Scientist: The binder covers a patch of Glutaredoxin 2 from Gammaproteobacteria made up of a strand, the loop after it and helices on either side, with a mix of hydrophobic and charged side chains.

The target sequence is: MKPAVTLYHRDGCHLCERMLHELCSLRDELGFEIREVDIDEDPALRQRFHAKIPVLAVGEEILCCHFLDERGLRLELAGD

The starting minibinder is: SEKLRRQLYALQIKHRKLLDSKGMKKFAKDAKGFIDALKAAGGGDAPEVQEGIRIYNQYLSKKFKSFKDERRTMTKFLWAVTDYLFYAD

Computed backbone of the complex, before any changes:
Amino acid sequence: MKPAVTLYHRDGCHLCERMLHELCSLRDELGFEIREVDIDEDPALRQRFHAKIPVLAVGEEILCCHFLDERGLRLELAGD
Amino acid sequence: SEKLRRQLYALQIKHRKLLDSKGMKKFAKDAKGFIDALKAAGGGDAPEVQEGIRIYNQYLSKKFKSFKDERRTMTKFLWAVTDYLFYAD
Repeated sequence: MKPAVTLYHRDGCHLCERMLHELCSLRDELGFEIREVDIDEDPALRQRFHAKIPVLAVGEEILCCHFLDERGLRLELAGD
Repeated sequence: SEKLRRQLYALQIKHRKLLDSKGMKKFAKDAKGFIDALKAAGGGDAPEVQEGIRIYNQYLSKKFKSFKDERRTMTKFLWAVTDYLFYAD
């Protein structure tokens, strides 16, 4: 199964759109699935992340916020 | 604290460029300086800053089996101090 990356986002977030665009451009090369989570659909997520979106997680680990950590993403997906 | 947020962004950029443990050791010096800046700004007793300090000290004391684990530890440090600057208002 392909590894999943989770993008926590909200409508109207320009940084979120940029990070999603960058993820889409890497998806075929790195072989991951993108799961988008709208933080406004869950009050707990909204409270936790509204000042930090976009937030990207690989599995259970948060990798970065605001801007994509591409080197970190490659390391997490490559195993060791 | 706009100045501290700019410093945090600069630190995050440096972290994203790290290739190995040698670079991480140099980064750790910058991380120490940022902890000092947070304390000087009055954040030293904040739970988020204390967690960042704990993780930083864990980095200093632990022998890591891989650069990936070493990098994850400093990612957790960055998350803790980010929580302070953006979550606490």

How do they meet?

Colleague: Mainly through the binder's first and fourth helices and nearby loops. All structures and binding effects here are computed predictions, not experimental findings. Each variant is built on and compared with the working design, meaning the best one so far.

Scientist: What does D83R do, in the binder's fourth helix?

Colleague: It is predicted to impair binding severely. The aspartate forms a salt bridge with target K52, whereas the arginine variant cannot be placed reliably on the target. Repulsion between positive charges is a plausible cause, and D83 stays.

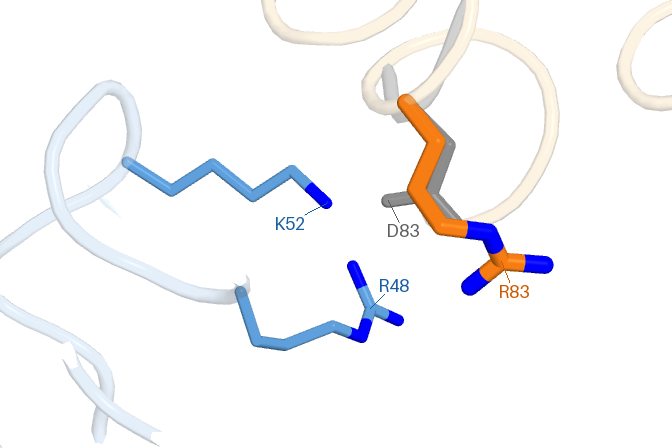
D83R laid onto the earlier design's pose, with the old side chain gray, the new one orange and target R48 and K52 blue. In every panel, a dashed line is a polar contact in that particular model; the description keeps to bonds found in a majority of the models.

Scientist: And Y9F, in the first helix?

Colleague: That scores about level with the working design. Tyrosine rests against target H66, while phenylalanine only grazes it. The hydroxyl seems to matter little here, and Y9 is kept.

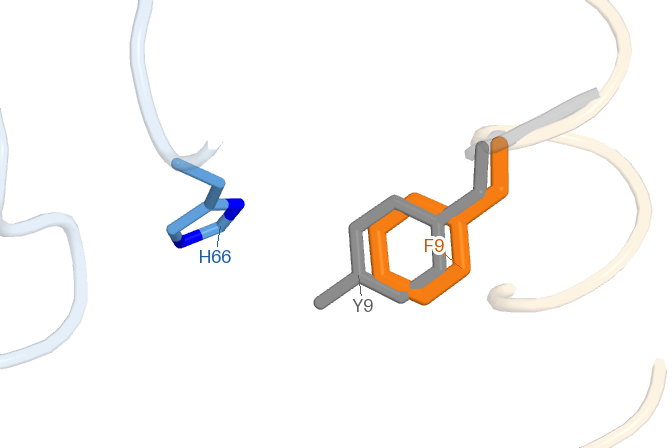
Y9F beside target H66.

Scientist: How does R72H fare, in the fourth helix?

Colleague: Predicted binding is essentially unchanged. A salt bridge to target E76 gives way to contact with target E61. Elsewhere, binder Q12 gains a hydrogen bond to target H66, and binder R16 bonds to the backbone of target C65 and F67. The gains may offset the loss, or the bridge may be worth little. R72 remains.

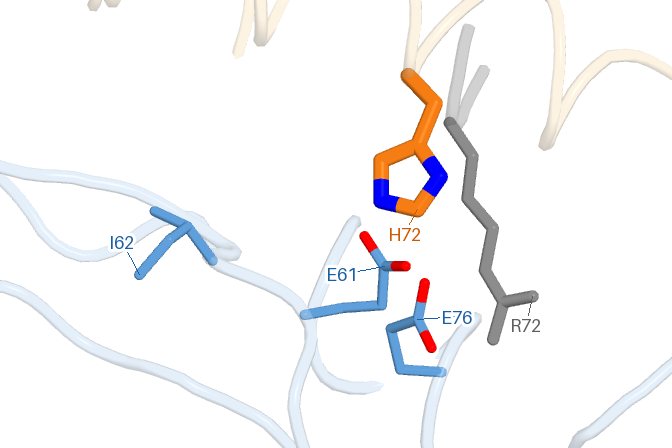
R72H with target E61, I62 and E76.

Scientist: What about R16G, in the first helix?

Colleague: This mutation is predicted to improve binding greatly, and it enters the working design. Arginine lies against target D69, while glycine only brushes target D69, E70 and R71. However, binder Q12 now presses against target H66 and hydrogen-bonds to it, and binder I13 meets target F67. Removing a long side chain apparently lets the neighboring helix turn settle onto the target's loop.

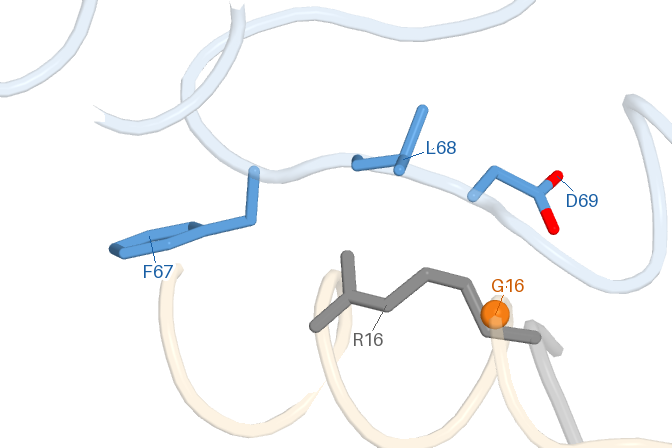
R16G near target F67, L68 and D69.

Scientist: What happens with R71S, in the binder's fourth helix?

Colleague: It scores below the working design and is set aside. Binder R71 forms a salt bridge with target D69 and leans on target R71, but serine holds no lasting contact. Binder Y87 also loses its hydrogen bonds to the backbone of target R48 and H50, although binder H15 gains one to target D69. Serine may be too small to engage this surface.

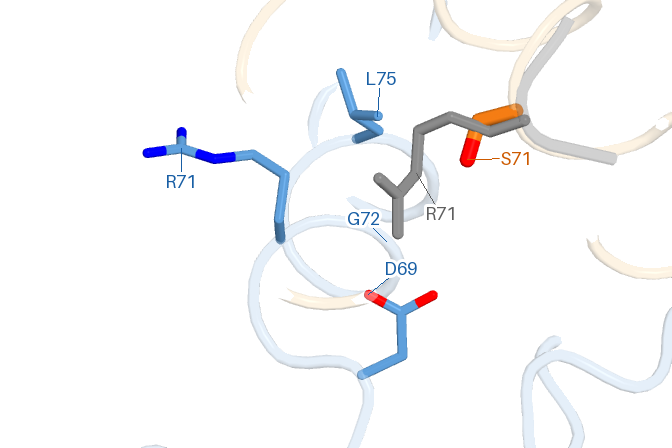
Binder R71S with target D69, R71, G72 and L75.

Scientist: And a larger ring in the first helix, Y9W?

Colleague: That is predicted to impair binding, so tyrosine stays. Y9 now sits against target H66 and F67. Tryptophan keeps the F67 contact, hydrogen-bonds to H66 and reaches target L15, but binder Y87 loses its bonds to the backbone of target H50 and A51. Accommodating the extra bulk may disturb the fit elsewhere.

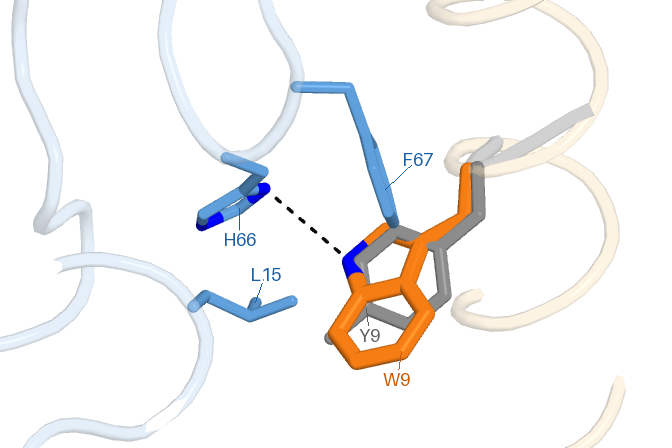
Y9W among target L15, H66 and F67.

Scientist: What of G16P/F86Y, changing the first helix and the loop after the fourth?

Colleague: The pair scores far below the working design and is dropped. Beforehand, G16 skims target D69, E70 and R71, and F86 rests on target A51 and H66. Afterward, no dependable bound arrangement emerges. Proline can distort a helix and tyrosine adds a polar group, but neither mutation can be blamed individually.

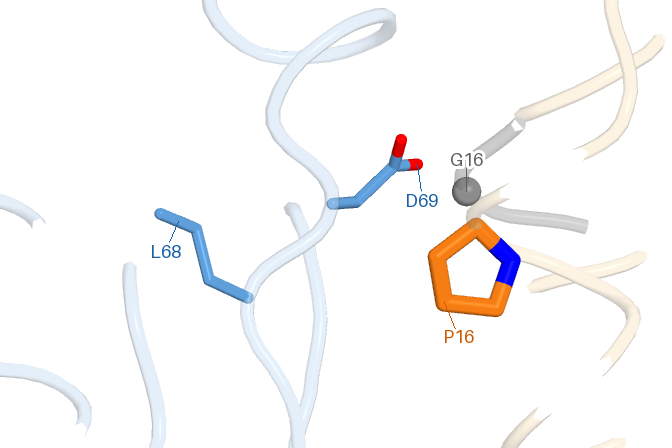
G16P near target L68 and D69.

Scientist: How about R71V/W79L, both in the fourth helix?

Colleague: Together they are predicted to improve binding, and both are carried forward. Valine gives up the salt bridge to target D69 and touches target L75. Tryptophan spans target F49, K52, V55, I62 and C65, of which leucine retains only I62. Meanwhile, the backbones of binder G16 and L18 gain hydrogen bonds to target R71, and binder H15 bonds to target D69. Smaller side chains may let the binder seat differently, though the credit belongs to the pair.

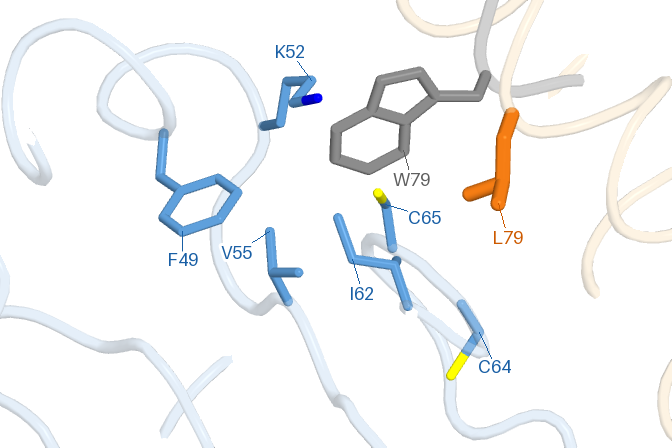
W79L with target F49, K52, V55, I62, C64 and C65.

Scientist: What if G16R restores the first helix's arginine in this setting?

Colleague: The variant scores far below the working design. Arginine contacts target F67 and D69 and bonds to the F67 backbone, but glycine's backbone hydrogen bond to the backbone of target R71 disappears. Binder Q12 and I13 also let go of target H66 and F67. This supports the idea that bulk here obstructs the helix, and glycine stays.

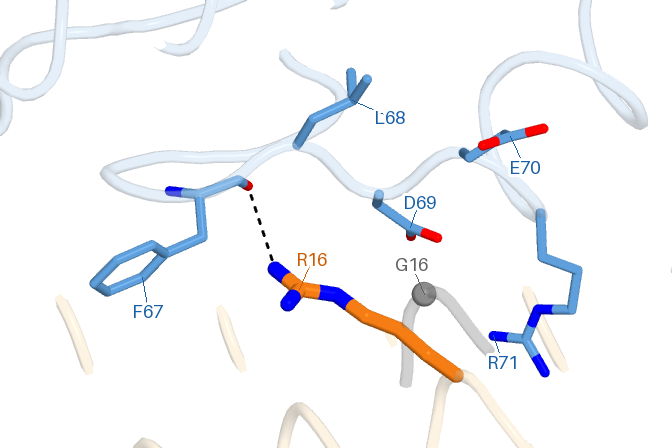
G16R alongside target F67, L68, D69, E70 and R71.

Scientist: And L18F, in the loop after the first helix?

Colleague: It is predicted to impair binding sharply, so it is not adopted. Either residue hydrogen-bonds to target R71 through its own backbone. With phenylalanine, though, binder G16 loses its bond to target R71, and binder K68 its bond to the backbone of target G79. The ring may act indirectly, by shifting the binder's loop.

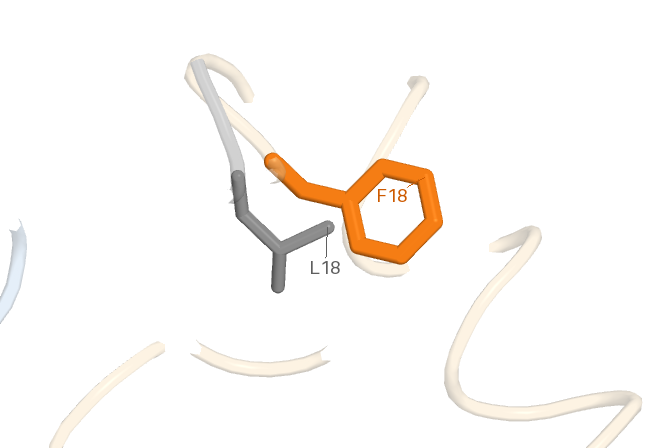
L18F, with no target residue close enough to be drawn.

Scientist: What does a polar residue do there, as in L18Q?

Colleague: This one scores below the working design. Leucine's backbone bond to target R71 is lost, and glutamine finds no stable partner on the target. Leucine, which is kept, may support the loop's shape better than either replacement.

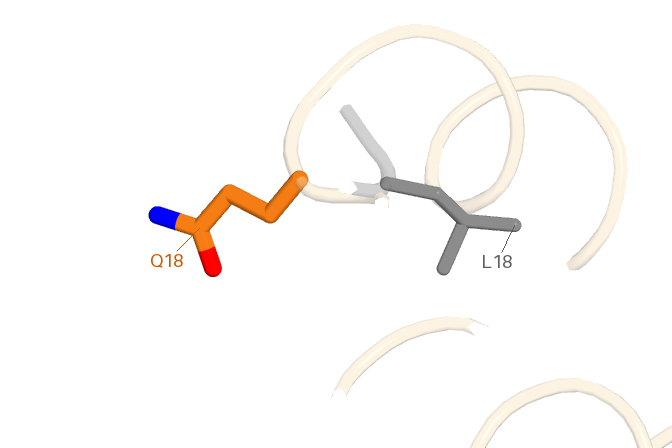
L18Q, with no target residue within drawing range.

Scientist: Back in the fourth helix, what about L79F?

Colleague: It is predicted to impair binding substantially. Where leucine touches only target I62, phenylalanine also reaches target F49, K52, V55 and C65, as tryptophan does. Yet binder Q12 and I13 no longer nestle against target H66 and F67, and binder H15 switches from target D69 to target R71. An aromatic ring here seems to gain local contact at the first helix's expense. L79 stays.

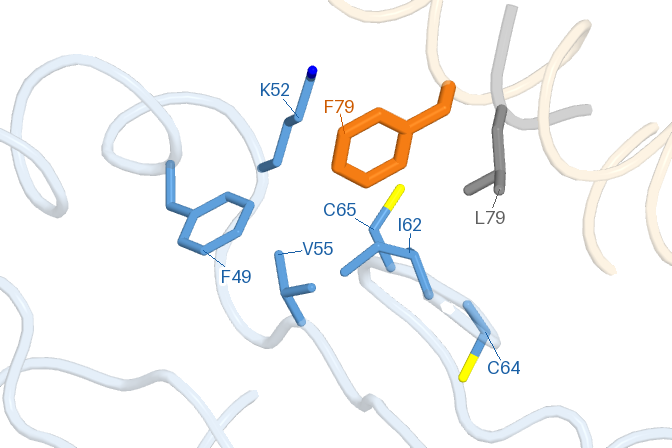
L79F with target F49, K52, V55, I62, C64 and C65.

Scientist: How does V71H compare, in the same helix?

Colleague: It scores above the working design and takes its place. Histidine keeps valine's contact with target L75 and also lies against target R71, which gains a hydrogen bond from the backbone of binder L19. The compact ring plausibly covers this spot more fully than valine.

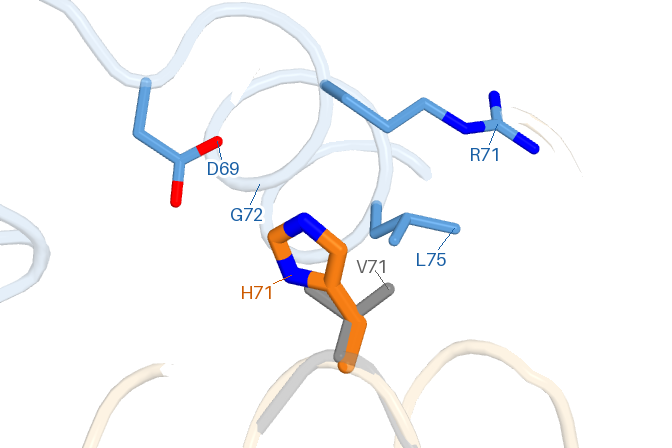
Binder V71H with target D69, R71, G72 and L75.

Scientist: And D83Q, farther along that helix?

Colleague: There is no appreciable change in predicted binding, and aspartate is retained. The salt bridge to target K52 becomes a hydrogen bond, suggesting that a neutral polar partner serves this lysine about equally well.

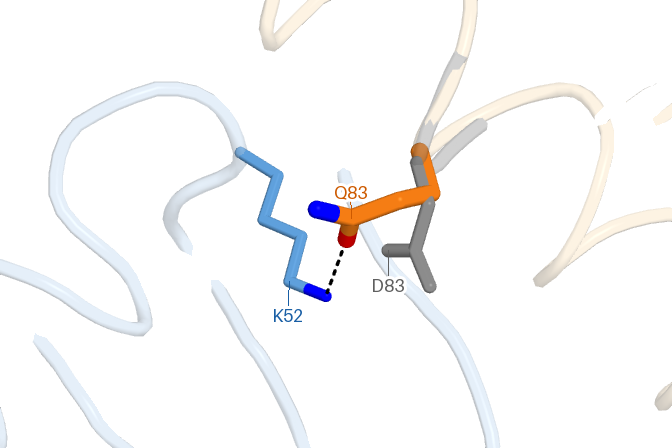
D83Q beside target K52.

Scientist: What does R72H do in the present working design?

Colleague: Again the two score about the same. The salt bridge to target E76 goes, histidine scarcely reaches target E61, and binder K68 loses its hydrogen bond to the backbone of target L75. These interactions appear to contribute little, though R72 stays.

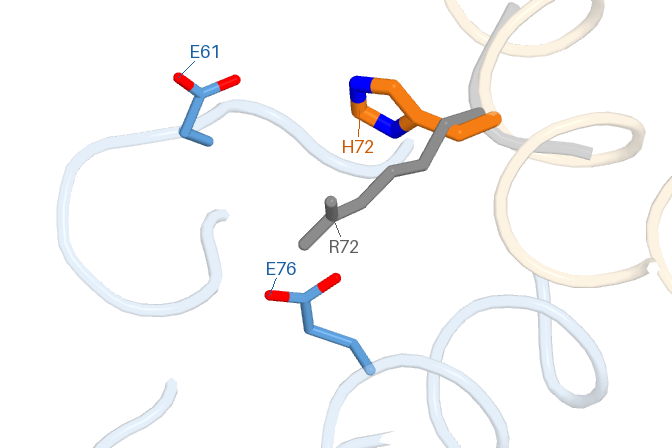
R72H with target E61 and E76.

Scientist: What about F86L, in the loop after the fourth helix?

Colleague: That scores far below the working design, so phenylalanine remains. Both residues contact target A51 and H66. Leucine even adds target K52, and binder Y87 gains a hydrogen bond to the backbone of target R48. The contacts do not explain the drop.

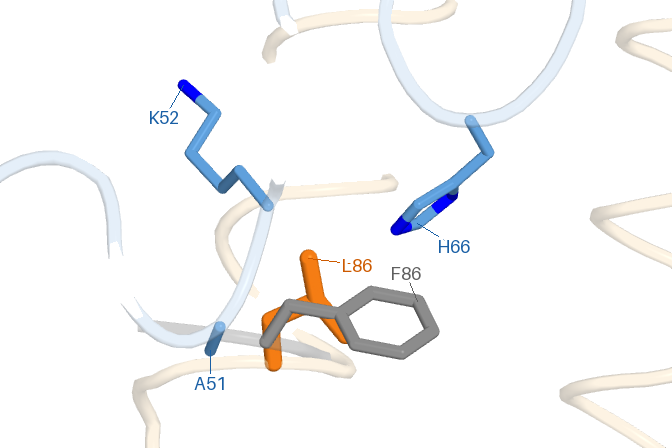
F86L among target A51, K52 and H66.

Scientist: And next door, Y87P?

Colleague: Proline is predicted to improve binding and joins the working design. Tyrosine only grazes target Q47, and proline is similarly light on target H50, A51 and K52. The gains lie with its neighbors: binder D83 and the backbone of binder F86 make new contacts with target K52, and binder D89 forms a hydrogen bond with target Q47, backbone to backbone. Binder L19 does lose its bond to target R71. Proline's rigidity may hold the tail in a shape that suits the target.

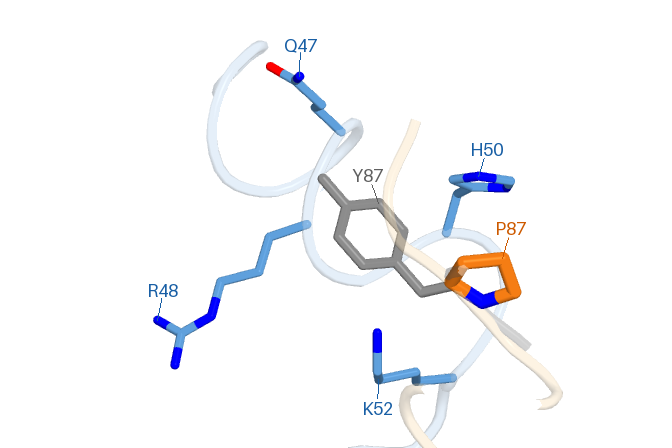
Y87P near target Q47, R48, H50 and K52.

Scientist: How does R72N do, in the fourth helix?

Colleague: It leaves predicted binding about where it is, and is not taken up. Asparagine replaces the salt bridge to target E76 with no persistent contact, and binder K68 loses its bond to the backbone of target L75. As with histidine, the bridge looks dispensable.

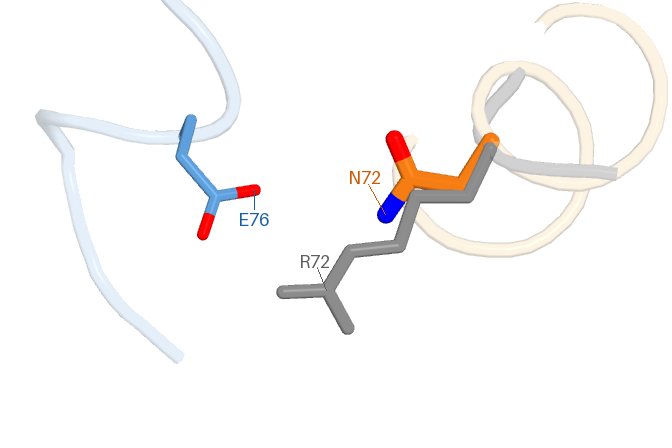
R72N near target E76.

Scientist: And D83S/A88G, in the fourth helix and the tail?

Colleague: The pair scores on a par with the working design, which stays unchanged. Serine gives up the salt bridge and close contact with target K52, and glycine only skims target R48, where alanine rests. Elsewhere, binder F67 and the backbone of binder L19 engage target R71. That may compensate, but the mutations' separate effects are unknown.

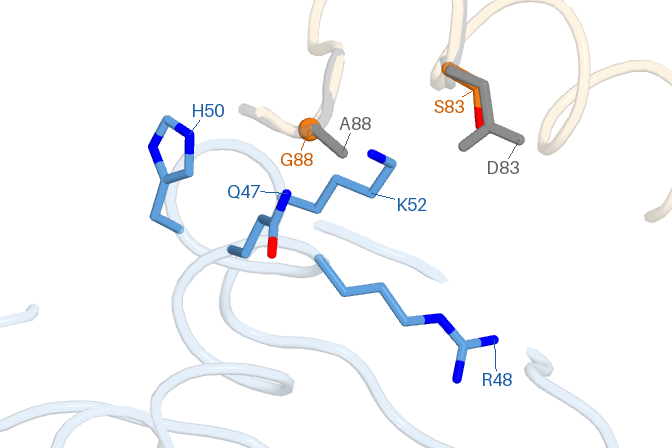
D83S/A88G with target Q47, R48, H50 and K52.

Scientist: Which design comes out best overall?

Colleague: The one carrying R16G/R71H/W79L/Y87P. It scores far above the start, and its interface is predicted with confidence.

Its sequence is: SEKLRRQLYALQIKHGKLLDSKGMKKFAKDAKGFIDALKAAGGGDAPEVQEGIRIYNQYLSKKFKSFKDEHRTMTKFLLAVTDYLFPAD

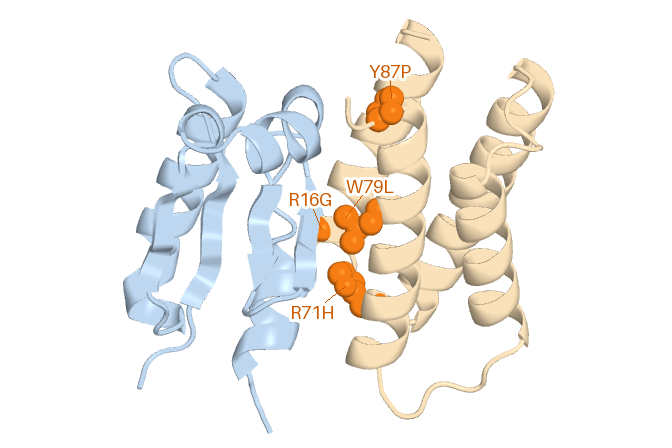
The final complex, with the target pale blue, the binder pale orange and the side chains that differ from the start as orange spheres.

Scientist: So what does this target want from a binder?

Colleague: The predictions favor a first helix lying close to the target's loop, with binder Y9, Q12 and I13 covering target H66 and F67, and binder H15 bonding to target D69. Position 9 accepts tyrosine or phenylalanine. Glycine at 16 appears to let the backbone reach target R71, and leucine is preferred at 18.

In the fourth helix, they favor histidine at 71, against target R71 and L75, and leucine at 79, against target I62. Position 83 takes an acidic or neutral polar side chain opposite target K52, while 72 tolerates losing its salt bridge. The tail does best with phenylalanine at 86, on target A51 and H66, followed by proline.

On the binder, the predictions argue against arginine at 16 or 83, tryptophan at 9, phenylalanine at 18 or 79, glutamine at 18, serine at 71, leucine at 86 and the G16P/F86Y pair. Broadly, they favor side chains that let both helices and the tail sit on the target together, even where a larger residue would touch more of it locally.